# Fitting a nanobody to the RimM barrel

A leucine at the very end of the target chain offered a greasy handhold, and three loops of the starting nanobody converged on it. The target was the PRC barrel domain of ribosome maturation factor RimM from Mycobacterium marinum. Every structure and change in binding described here was computed, not measured.

Target sequence: EPDTYYDHQLEGLRVRTTAGQDVGVVAEVLHTGAGELLAVKCDSGEVLVPFVGAIVTSVSLDDRILEIDPPDGL

Starting nanobody: QVQLQESGGGLVQAGGSLRLSCAASGYTSSPDTGGWYRQAPGKEREFVAAIFNHEGDFYADSVKGRFTISRDNAKNTVYLQMNSLKPEDTAVYYCAAILFADDDFDVYWGQGTQVTVSS

The two are predicted to dock like this:
């Protein structure tokens, strides 16, 4: 689990996989009782990414990049 | 070609229930994630619920406790059970699925199914 981030810090980050694939840009942080989901806007619509350490491997506010390692079938 | 088809929408009185289904067809193996969104006239599309294999179920606050997402991987189908429906739940409901290959991914959307809740 990443430490506390404000929504505006995460919104606009470019999302890519650890394999180098560009996924999209974080458009919204969805707050739920089960945790946070990142709504990542891409050409084909939207990808929901649980904001948890098993999936989000790094957040760089300086580089404006968020990396994910999605499991097979995420 | 992969297609998602929603079904189960319709007209229902407030307090009633509907069960939406999202069936995937085509060459794809079972989707591991499934989600539902909705869009009311004049409003932006909003998140409703999502189900993940290992991370569990996520719900928008406006539907928590009333809606339940589930899936049947043998049927490549994701369900949304909607109970205690309210007029503000009136919207077109869309399902979405994400299918990952080795170093790529695809996002698929259904055509939408109308849910209308009358008072």
């Amino acid at each position: 689990e990443p430490d506390t981030y404000y929504d505006h810090q995460l919104e606009g980050l470019r999302v890519r996989t650890t394999a180098g694939q560009d996924v999209g840009v974080v458009a919204e942080v969805l707050h739920t009782g089960a945790g946070e989901l990142l709504a990542v806007k891409c050409d084909s619509g939207e990808v929901l990414v649980p904001f948890v350490g098993a999936i989000v491997t790094s957040v760089s506010l300086d580089d404006r990049i968020l990396e994910i390692d999605p499991p097979d079938g995420l | 070609q992969v297609q998602l088809q929603e079904s189960g929408g319709g007209l229902v009185q407030a307090g009633g229930s509907l069960r939406l289904s999202c069936a995937a067809s085509g060459y794809t193996s079972s989707p591991d994630t499934g989600g539902w969104y909705r869009q009311a006239p004049g409003k932006e599309r909003e998140f409703v619920a999502a189900i993940f294999n290992h991370e569990g179920d996520f719900y928008a606050d406006s539907v928590k406790g009333r809606f339940t997402i589930s899936r049947d991987n043998a049927k490549n189908t994701v369900y949304l059970q909607m109970n205690s429906l309210k007029p503000e739940d009136t919207a077109v409901y869309y399902c979405a699925a994400i299918l990952f290959a080795d170093d790529d991914f695809d996002v698929y959307w259904g055509q939408g199914t109308q849910v209308t809740v009358s008072s």

Residues are numbered sequentially along each chain, not by an antibody scheme. Each design was made from, and compared with, the best so far, called the reference.

## The hydrophobic face and its edges

The first design combined F58→G in CDR2 with I98→R in CDR3. Binder F58 had covered target T32, A34, G35, L37 and P50, while I98 rested on target V47. The pair was predicted to be severely damaging. No reliable pose emerged, perhaps because a broad ring was lost while a charge arrived beside a nonpolar surface.

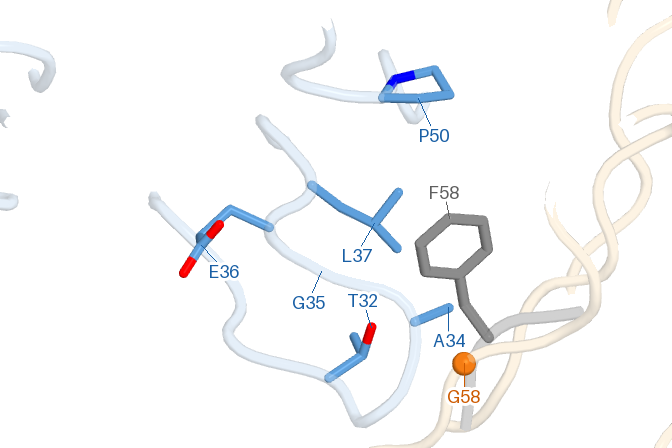
F58→G beside target T32, L37 and P50, with the old side chain gray, the new residue orange and the target blue. In every panel, a dashed line is a polar contact in that particular model; a bond that most other predictions lack is treated as absent in the text.

Next came D32→T, Y59→M and V107→D. Binder D32 had grazed target D72, G73 and L74, Y59 had brushed target T32, and V107 had leaned on target S44. These mutations were predicted to be tolerated, without gain, and were not kept. The new aspartate hydrogen-bonded to target S44, while the other two positions stayed peripheral.

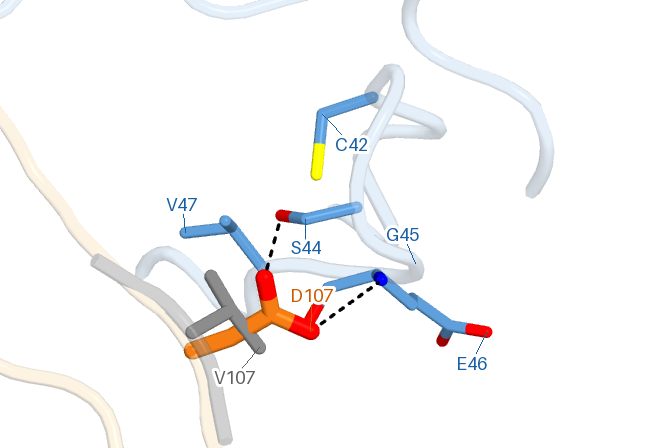
V107→D near target S44, G45 and E46.

D32→L and D104→T accompanied F52→I. Both binder aspartates were peripheral, with D104 just reaching target Q21, but F52 lay across target L37, L48, P50 and L74. The modelled interface deteriorated sharply, leaving the nanobody's position uncertain. Isoleucine probably could not span the patch as the ring had.

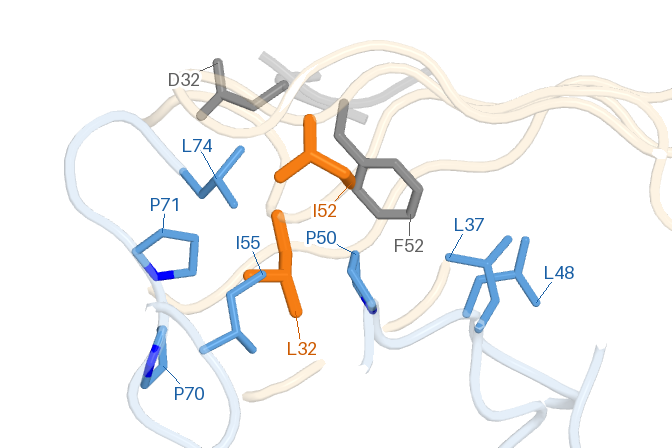
F52→I and D32→L with target L37, L48, P50 and L74.

Another design applied F58→N and I98→F to the residues covering the target's L37 patch and V47, respectively. It was predicted to be damaging. There was no dependable pose to inspect, though a small polar amide seems a poor cover for leucine and proline.

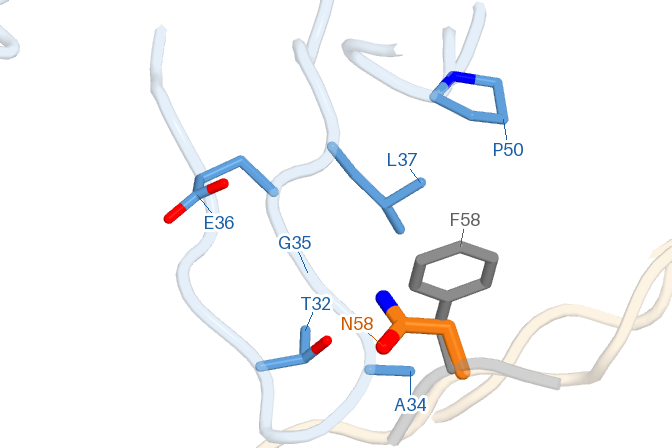
F58→N, overlaid on the reference pose, near target A34, L37 and P50.

F52→I returned at the target's leucine cluster, now with D103→Q and D104→H, replacing aspartates that skimmed target Q21. The modelled interface deteriorated greatly, and no clear binding mode remained. Two such results with different companions cast suspicion on losing binder F52, without isolating it.

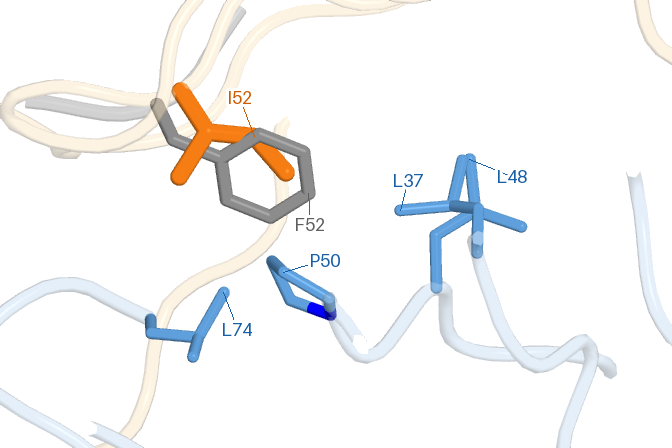
F52→I against target L37, L48, P50 and L74.

E55→Y and D104→K replaced a glutamate lying against target P50 and I55 and the aspartate near target Q21. Heavy damage was predicted. Without a trustworthy pose, contacts could not explain why.

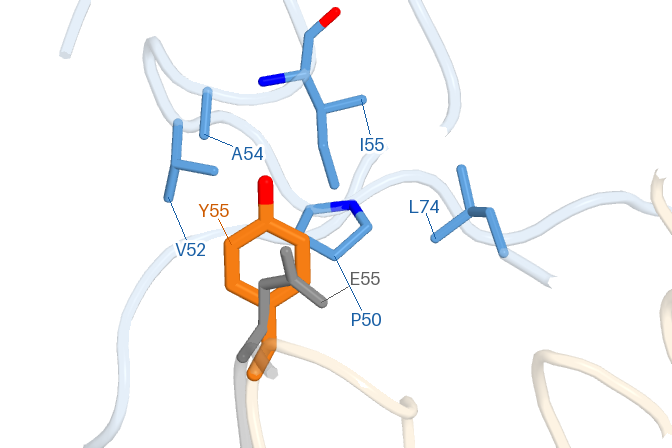
E55→Y, overlaid on the reference pose, beside target P50 and I55.

## CDR3 and the target's S44 loop

E55→N and D104→N revisited those positions alongside F105→I, which removed a ring resting on target V23 and V47. The combination was predicted to be damaging. The nanobody could not be placed reliably, so the cause remained open.

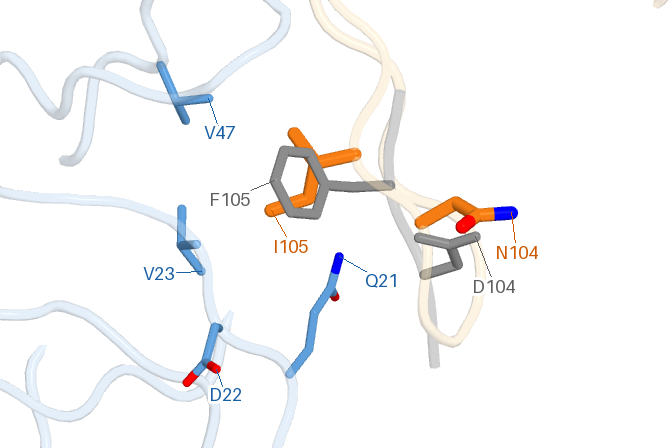
F105→I and D104→N near target Q21, V23 and V47.

F100→L and V107→S changed the CDR3 residues touching target P70 and L74, and target S44, respectively. The modelled interface improved, and this design became the reference. Binder L100 settled against target G73, while S107 hydrogen-bonded to the backbone of target S44, G45 and E46 and also bonded to S44 through its own backbone. A small hydroxyl plausibly suited this turn's exposed peptide groups, although the two mutations were not separated.

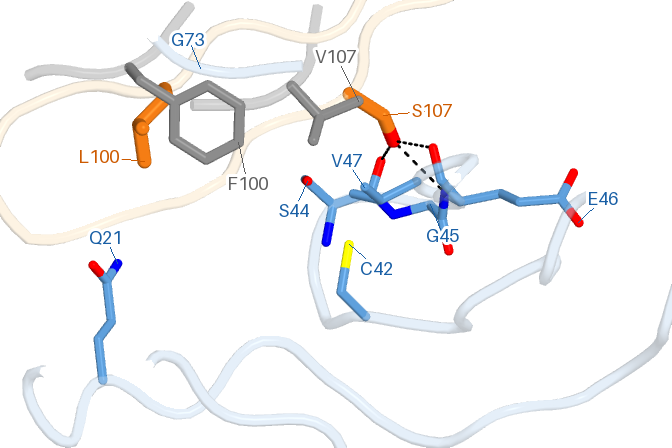
V107→S and F100→L with target S44, G45, E46 and G73.

On that background came F58→Y, D104→S and F105→P. Binder F58 covered target A34, G35, L37 and P50, D104 grazed target Q21, and F105 now met target T17, V23 and L74. The set was predicted to be damaging. Tyrosine added target T32 and the serine's backbone bonded to target Q21, but proline kept only target V23, and binder L100 left target G73. The lost packing may have outweighed the gains.

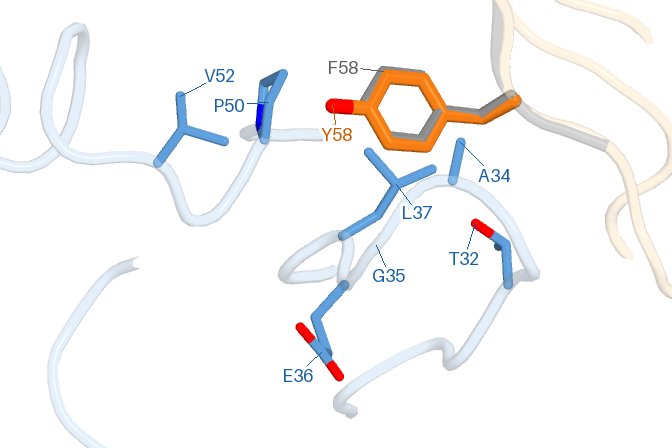
F58→Y beside target T32, A34, L37 and P50.

D32→L, F58→M and S107→R altered the aspartate near the target's tail, the ring over target L37 and the serine bonded to the target's S44 loop. The modelled interface deteriorated badly, with no convincing pose. Arginine may have been too large for the serine's niche.

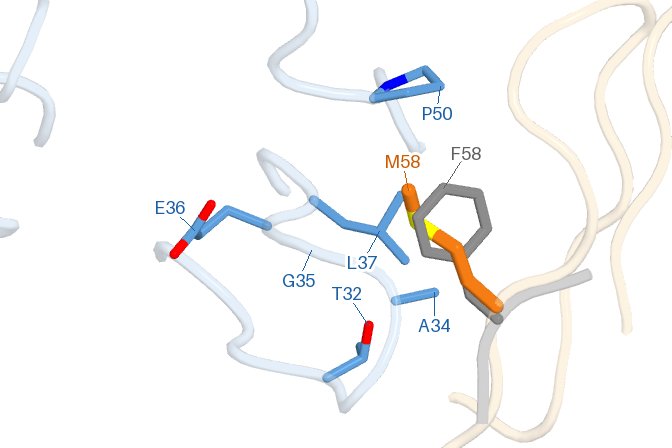
F58→M near target A34, G35, L37 and P50.

E55→D shortened the side chain against target P50 and I55, while S107→N enlarged the one at the target's S44 loop. Together they were predicted to be highly damaging. No firm pose resulted, so lost reach and crowding were only possible explanations.

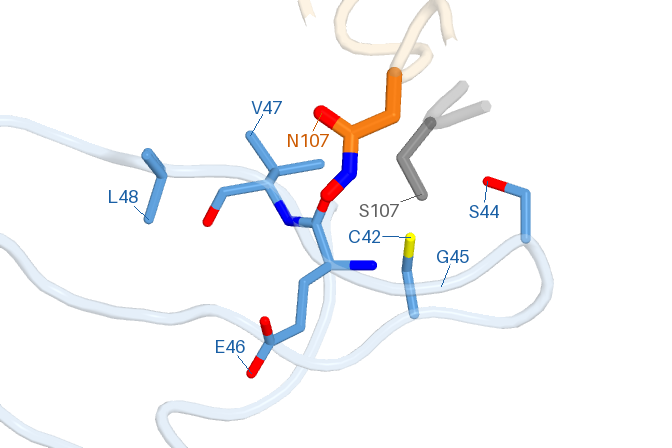
S107→N beside target S44, G45 and E46.

L100→F restored the original ring where leucine touched target G73, and D104→N removed a charge near target Q21. The modelled interface deteriorated. Yet the ring met target Q21 and P70, binder T33 bonded to the backbone of target G73, and binder F105 gained target P70. With the asparagine still peripheral, the contacts offered no clear explanation.

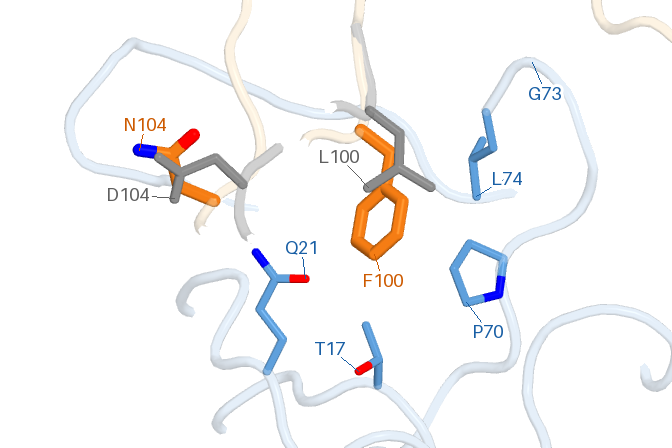
L100→F and D104→N with target Q21, P70 and G73.

## CDR2 and the target's tail

H54→W, F58→Y and S107→T came next. Binder H54 had touched target P71 and hydrogen-bonded to target D72, while F58 and S107 held the target's L37 patch and S44 loop. The predicted damage was large. Tryptophan met target I55 and P71 without the D72 bond, tyrosine traded target P50 for T32, and threonine lacked the bonds to the backbone of target S44 and G45. Those polar losses may have mattered, despite a new bond from the backbone of binder F105 to target S44.

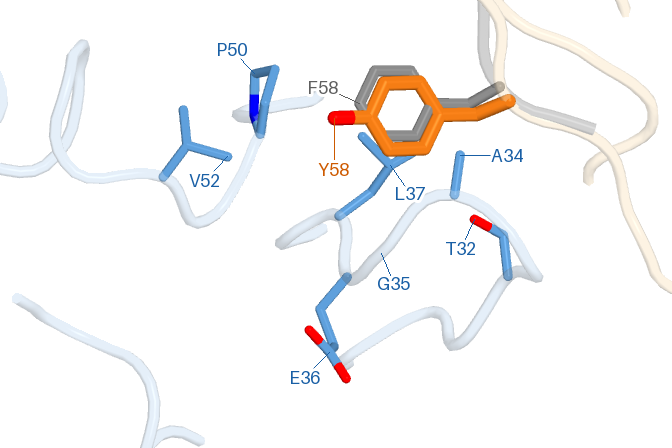
F58→Y among target T32, G35, L37 and P50.

F58→Y, over target L37, was then combined with F105→G and D106→E. Binder F105 had contacted target T17, V23 and L74, whereas D106 scarcely reached target S44. This design was predicted to be damaging. Tyrosine added target T32, but glycine and glutamate made only glancing contacts, and binder L100 lost target G73. As with proline, the ring's packing apparently went unreplaced.

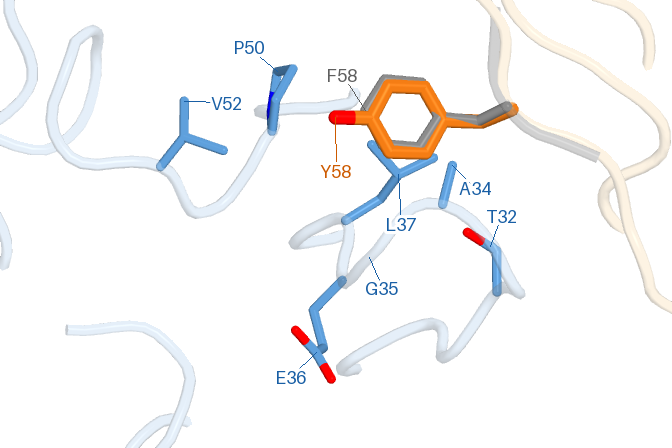
F58→Y facing target T32, A34 and L37.

## CDR3 along the barrel strands

I98→Q and D103→R changed the isoleucine on target V47 and the aspartate whose backbone bonded to target Q21. The pair was predicted to be advantageous and became the reference. Glutamine kept target V47, reached L48 and hydrogen-bonded to that leucine's backbone, while arginine preserved the bond to target Q21. An amide satisfying a strand's backbone is a plausible reason, though it was never tested alone.

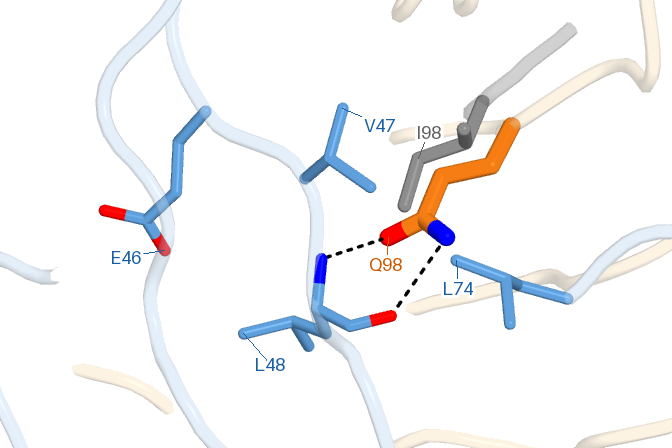
I98→Q beside target V47 and L48.

F58→Y was also tried with D102→R and F105→V. In this reference, binder F58 covered target T32, A34, G35 and L37, D102 had no steady partner, and F105 touched target T17, V23, I68, P70 and L74. The modelled interface improved, and all three mutations were kept. Tyrosine added target P50. Arginine formed a salt bridge with target D69 and bonded through its backbone to target T17. Valine sat against target Q21, V23 and C42, while binder L100 gained target V23 and I68 and a backbone-to-backbone bond with target L74. That leucine seemed to inherit part of the ring's job, perhaps making a smaller residue at 105 affordable here.

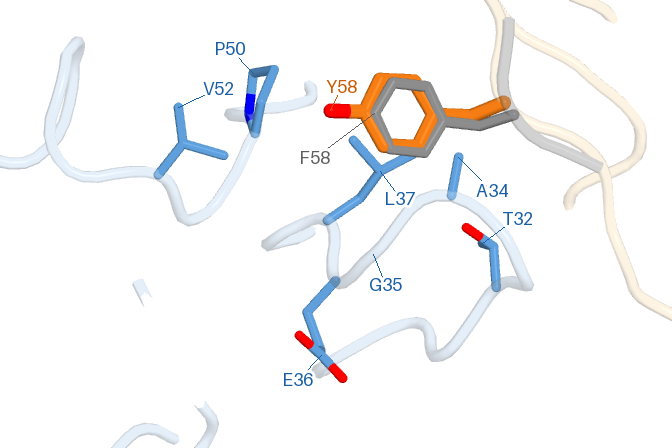
F58→Y with target T32, A34, G35, L37 and P50.

## The whole interface

The best design carried F58→Y, I98→Q, F100→L, D102→R, D103→R, F105→V and V107→S. Its modelled interface was greatly improved over the start and was predicted with confidence.

Final nanobody: QVQLQESGGGLVQAGGSLRLSCAASGYTSSPDTGGWYRQAPGKEREFVAAIFNHEGDYYADSVKGRFTISRDNAKNTVYLQMNSLKPEDTAVYYCAAQLLARRDVDSYWGQGTQVTVSS

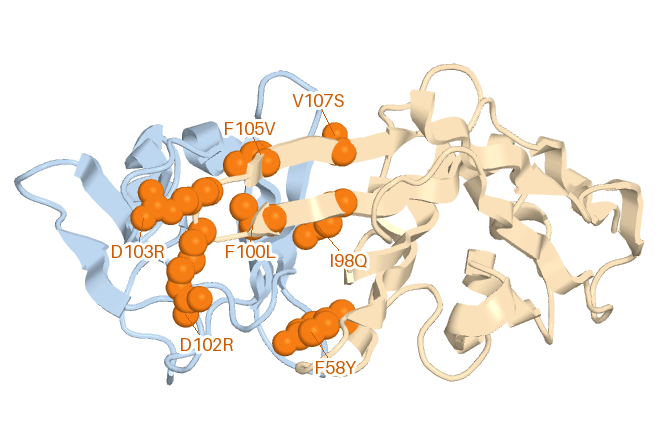
The final complex, with the target pale blue, the binder pale orange and side chains differing from the start as orange spheres.

The predictions favored aromatic cover for the target's face around L37, supplied by binder F47, F52 and either phenylalanine or tyrosine at 58. Binder L100 and V105 shared the nonpolar surface around target V23, and binder E55 lay against target P50 and I55. Around this core, they favored well-placed polar groups: binder Q98 at the backbone of target L48, a small serine at 107 against target S44, and binder Y37, H54 and R102 facing the target's acidic E46, D72 and D69.

They disfavored designs that removed the rings at binder 52 or 58, replaced H54 or E55, enlarged S107, or shrank residue 105 without replacement packing. Because mutations always came in groups, these preferences describe combinations more securely than single residues.